An aspartate sits at the end of a helix on the target, a DNA-binding Lrp family transcriptional regulator from Phyllobacterium, just before the chain runs through a short loop into a strand. The starting nanobody was modelled lying across all three elements. Every structure and outcome here was computed, and none was measured in the lab.

The target: MKPVFLQLQCFPGKTYEVAAALFEREIVSELYSTSGDYDLLMKIYIPEDQDIGKFINDNVLDIAGIARSLTTMTFTAF

The starting nanobody: QVQLQESGGGLVQPGGSLRLSCAASGFTFSDYLMSWVRQAPGEGREWVSDINSSGGDIFYADSVKGRFTIARDNVKNTLYLLMDSLKSDDTAVYYCARRRLYDGYEIDDPYDHWGQGTQVTVSS

Numbering is sequential along each chain, with no antibody scheme applied. That aspartate, target D62, met binder L33 in CDR1 and N52 and S53 in CDR2. Other CDR2 residues covered the target loop at A64 and G65, CDR3 reached from helix to strand, and the framework rested against target F11 and K14.

The first candidate changed L to Y at position 33 and, in terms of predicted binding, was a large step backward. The leucine had rested against target D62, whereas the tyrosine variant could not be placed reliably. The larger, rigid ring may not have fitted there.

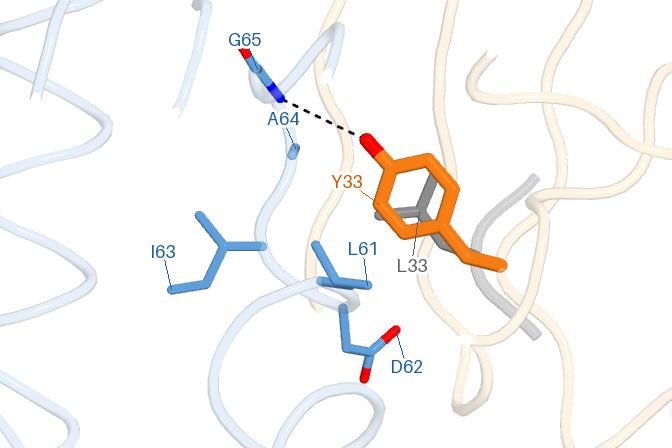
L to Y at position 33, with the old side chain gray, the new one orange and target L61 through G65 blue. The close-ups each come from a single predicted structure, whose polar contacts are dashed; only those that persist from model to model count as bonds in the text.

Changing S to G at position 53 yielded a binder expected to grip far less firmly. Serine had hydrogen-bonded to target D62 through both side chain and backbone, and glycine gave no trustworthy pose. Losing the hydroxyl while making CDR2 more flexible could account for that.

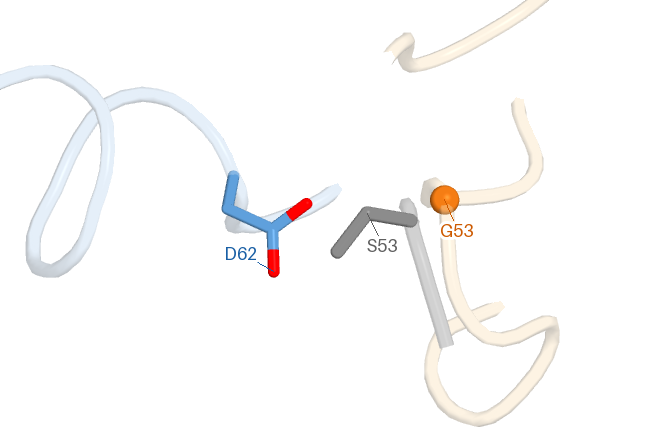
S to G at position 53, beside target D62.

For L to A at position 101, in CDR3, the computed result was rough parity with the running best. Leucine had leaned on target N57, which alanine only grazed, suggesting that this packing contributed little. The starting design stayed in place.

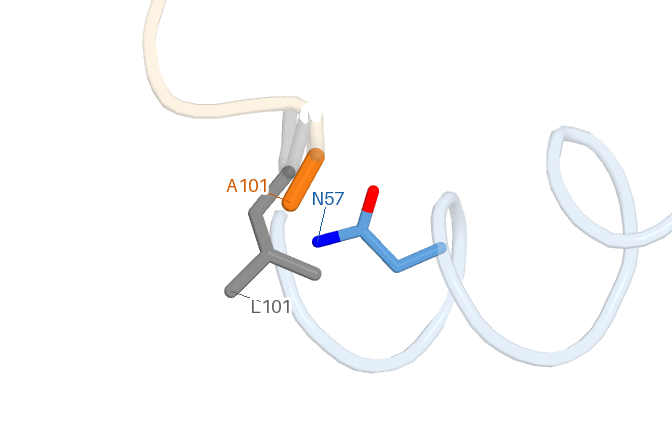
L to A at position 101, beside target N57.

Checked in silico, D to N at position 57, in CDR2, looked like an upgrade. Both side chains hydrogen-bonded to the backbone of target A64, and binder F59 lost its contact with target G65, so the contacts offered no clear explanation. Shedding a negative charge near an acidic stretch of the target may have helped. This candidate became the running best.

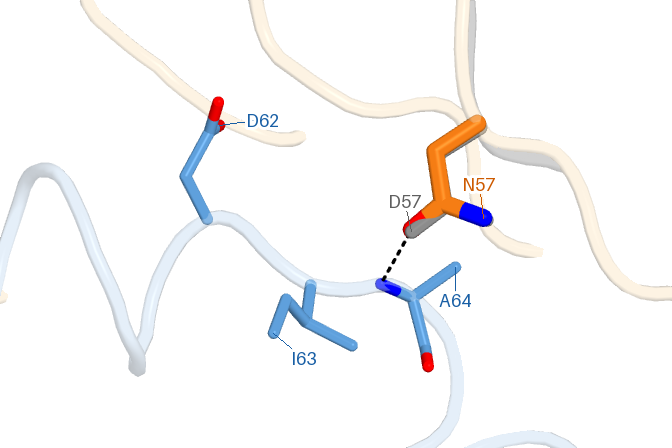
D to N at position 57, with target D62, I63 and A64.

With D to Y at position 50, also in CDR2, the prediction was that the nanobody would bind far worse. Aspartate had sat against target A64 and hydrogen-bonded to the backbone of G65. No dependable pose emerged for tyrosine, perhaps because its ring needed more room than the target loop allowed.

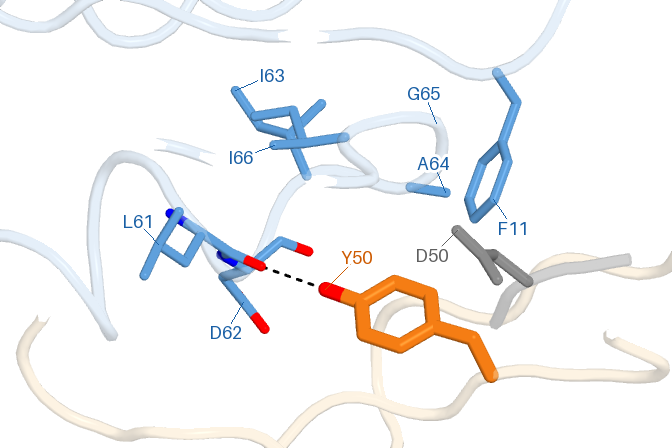
D to Y at position 50, with target F11 and L61 through I66.

When N to W at position 57 was introduced into the running best, modelled binding weakened. Tryptophan gave up the hydrogen bond to the backbone of target A64 and lay against target A21 and E24 instead. Neighbouring binder residues picked up contacts too, but these apparently did not make up for a well-placed amide.

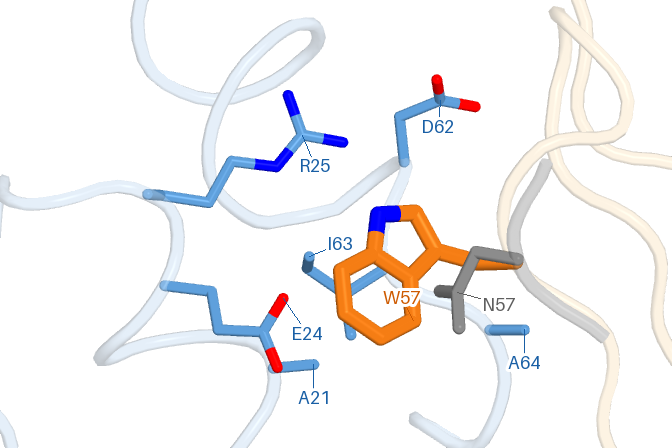
N to W at position 57, with target A21, E24 and A64 among the residues drawn.

In terms of predicted binding, L to P at position 101 was neither a clear gain nor a clear loss. Like alanine, proline hardly reached target N57, while binder Y102 gained a contact with target L61. Even a constrained backbone seemed acceptable here, though leucine was retained.

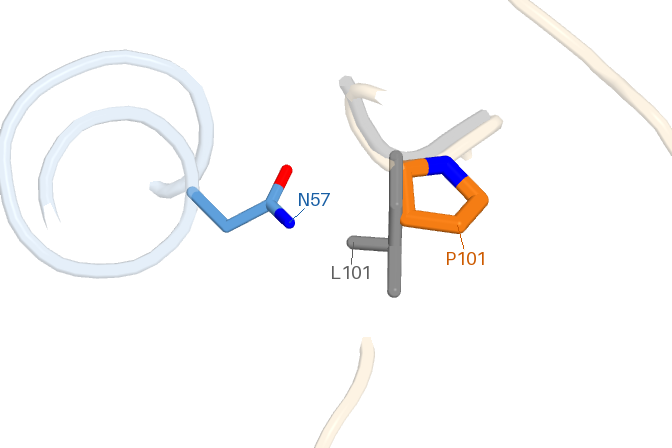
L to P at position 101, beside target N57.

The substitution N to E at position 52 produced a far weaker computed grip. Asparagine had hydrogen-bonded to target D62. Glutamate formed a salt bridge with target R25 but also brought its negative charge close to D62, and binder N57 lost its bond to target A64. Repulsion and lost hydrogen bonds probably outweighed the new ion pair.

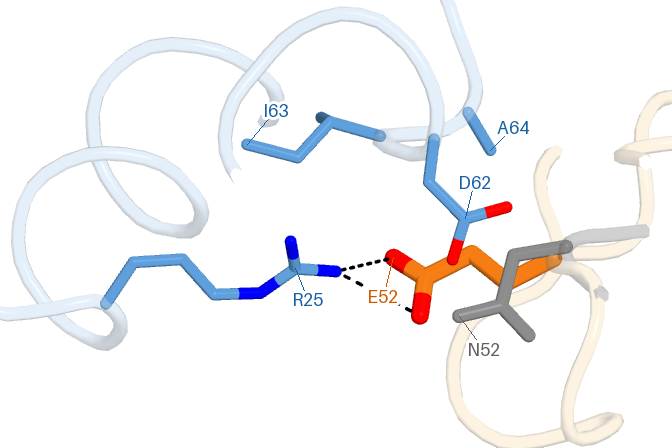
N to E at position 52, with target R25, D62, I63 and A64.

For Y to R at position 102, in CDR3, the predicted result was a loss relative to the running best. The tyrosine had nestled against target G53, I56 and T71. Arginine kept the backbone hydrogen bond to target N57 but traded that packing for contact with L61. A flexible, charged chain seemed a poor replacement for a broad ring between helix and strand.

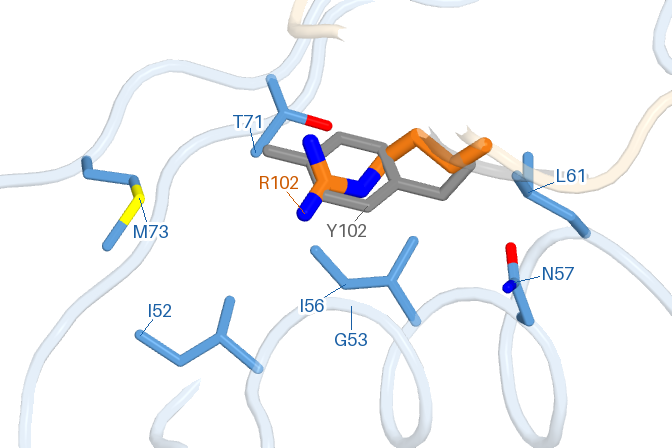
Y to R at position 102, with target residues including G53, I56, N57, L61 and T71.

Run through the computation, N to V at position 57 looked like a major downgrade. Valine only brushed target A64, and its side chain had no polar group to preserve the hydrogen bond. Branching close to the backbone may also have suited this part of CDR2 poorly.

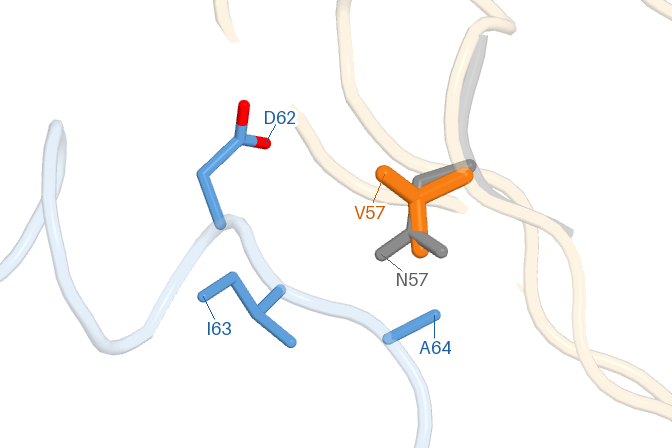
N to V at position 57, with target D62, I63 and A64.

With R to P at position 99, in CDR3, the nanobody was expected to bind far worse. Arginine had hydrogen-bonded to the target backbone at L61 and I66, tying together both ends of the loop. The proline variant found no convincing placement. Proline cannot donate such bonds, and it may also have bent CDR3 out of shape.

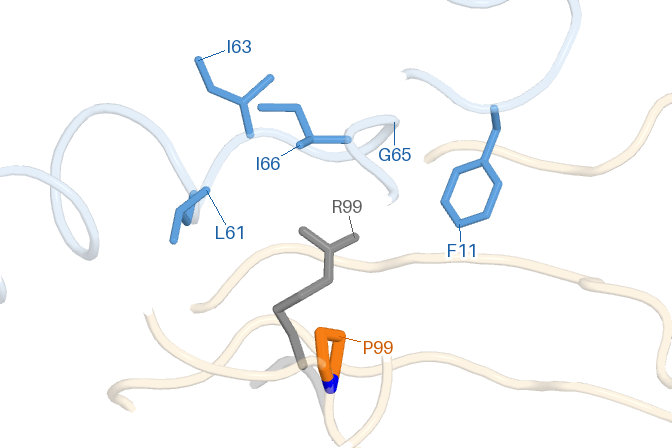
R to P at position 99, with target F11, L61, I63, G65 and I66.

Introducing N to I at position 57 weakened predicted binding. Isoleucine made only glancing contact with target R25, I63 and A64. As with tryptophan and valine, the hydrogen bond to the A64 backbone disappeared, strengthening the inference that it was worth more than added hydrophobic surface.

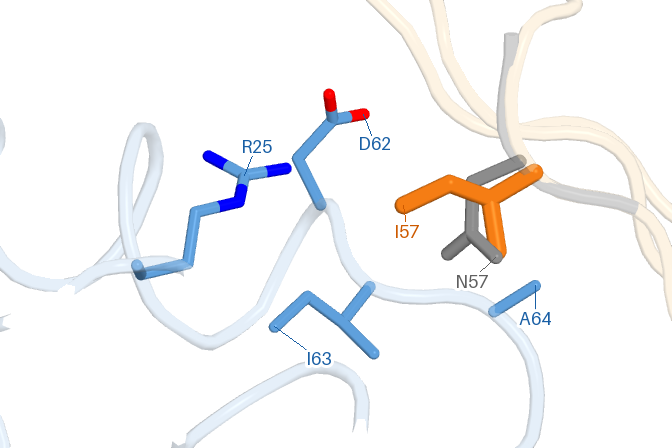
N to I at position 57, with target R25, D62, I63 and A64.

In terms of modelled binding, D to F at position 50 was a long step back from the running best. Aspartate's contacts with target A64 and G65 gave way to a complex too uncertain to interpret. Since phenylalanine fared like tyrosine, the bulky ring was a likelier culprit than the hydroxyl.

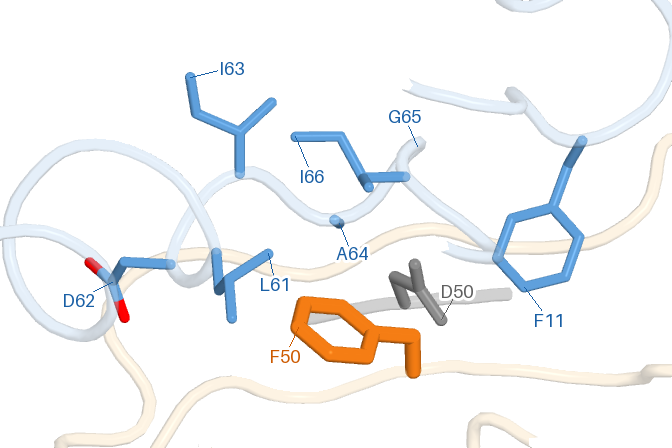
D to F at position 50, with target F11 and L61 through I66.

Changing S to R at position 53 yielded a binder predicted to grip more firmly. Arginine preserved the backbone hydrogen bond to target D62 and lay along both D58 and D62, forming a salt bridge with each. These aspartates sit about a helical turn apart, an arrangement that plausibly suited a long, positive side chain. The substitution joined binder N57 in the running best.

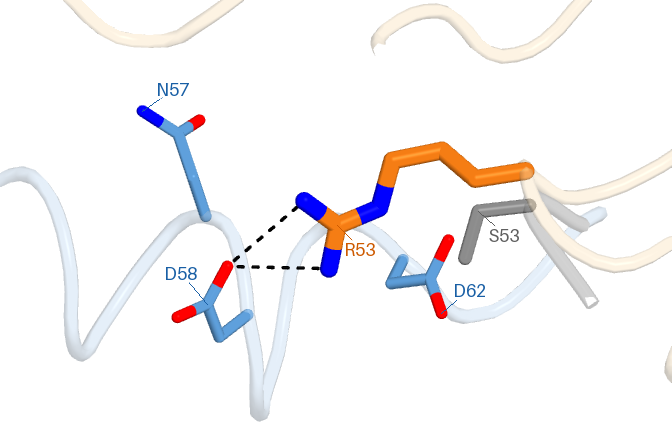
S to R at position 53, with target N57, D58 and D62.

For D to I at position 50, the computed result was a gain, and it was carried forward. Isoleucine lost the hydrogen bond to target G65 but still packed against F11 and A64. Among other shifts, binder L33 gained contact with target A64, W47 reached target P12, and R99 hydrogen-bonded to the backbone of target L61. This nonpolar spot probably preferred a hydrophobic residue to a charge, provided it was smaller than the aromatic rings tried earlier.

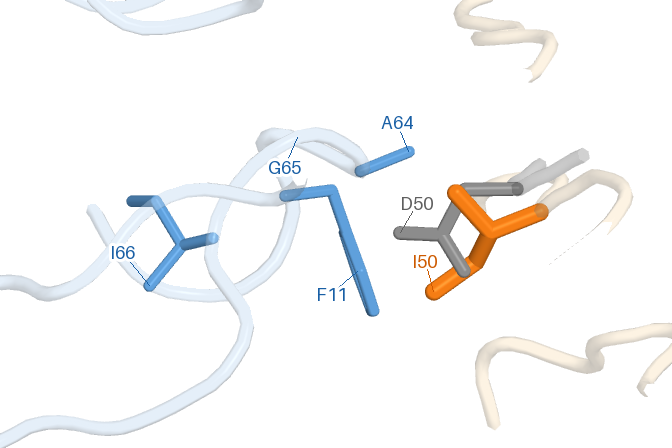
D to I at position 50, with target F11, A64, G65 and I66.

Checked in silico, R to K at position 53 looked like a downgrade. Lysine kept the positive charge and the backbone hydrogen bond to target D62, yet made neither salt bridge. Binder L101 and Y102 also lost contacts with target N57. Arginine's longer reach and broad guanidinium group apparently mattered beyond charge alone.

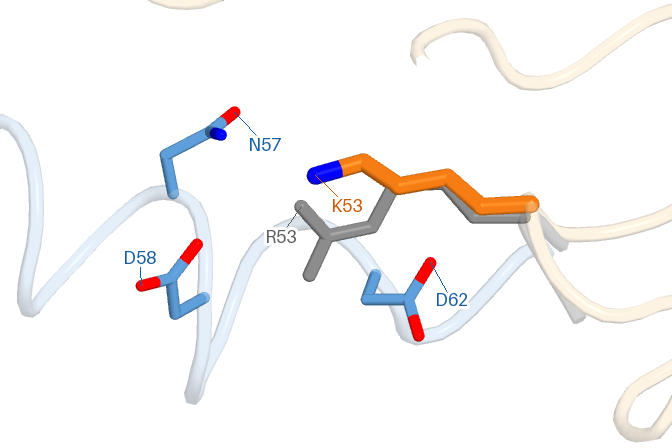
R to K at position 53, with target N57, D58 and D62.

The best design overall combined three CDR2 substitutions: D to I at position 50, S to R at position 53 and D to N at position 57. Its predicted binding was far better than that of the starting nanobody, and its interface was modelled with confidence.

The final nanobody: QVQLQESGGGLVQPGGSLRLSCAASGFTFSDYLMSWVRQAPGEGREWVSIINRSGGNIFYADSVKGRFTIARDNVKNTLYLLMDSLKSDDTAVYYCARRRLYDGYEIDDPYDHWGQGTQVTVSS

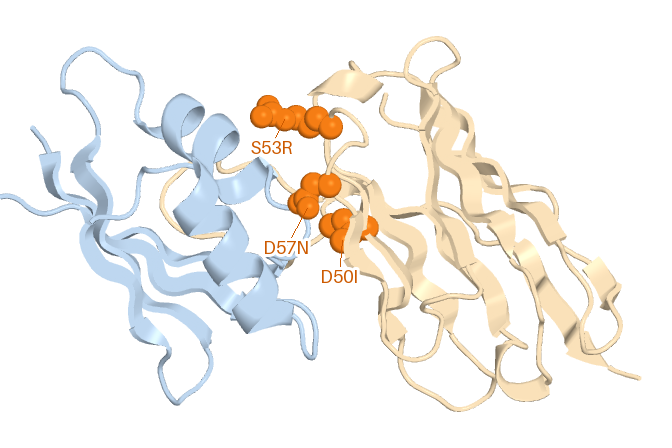
The whole final complex, with the target pale blue, the binder pale orange and the side chains that differ from the start as orange spheres.

The predictions favor a binder whose CDR2 matches the target's acidic helix and the loop after it. That means arginine at position 53 to span target D58 and D62, a neutral hydrogen-bonding residue such as asparagine at 52, a medium-sized aliphatic side chain at 50 against target F11 and A64, and a small amide at 57 for the A64 backbone. They also favor keeping leucine at 33, arginine at 99 to hold the target backbone, and tyrosine at 102 to pack between helix and strand, although each was compared with only one alternative. Position 101 appears permissive.

The predictions argue against aromatic rings at binder position 50, tyrosine at 33, a negative charge at 52, glycine or lysine at 53, hydrophobic side chains at 57, proline at 99 and arginine at 102.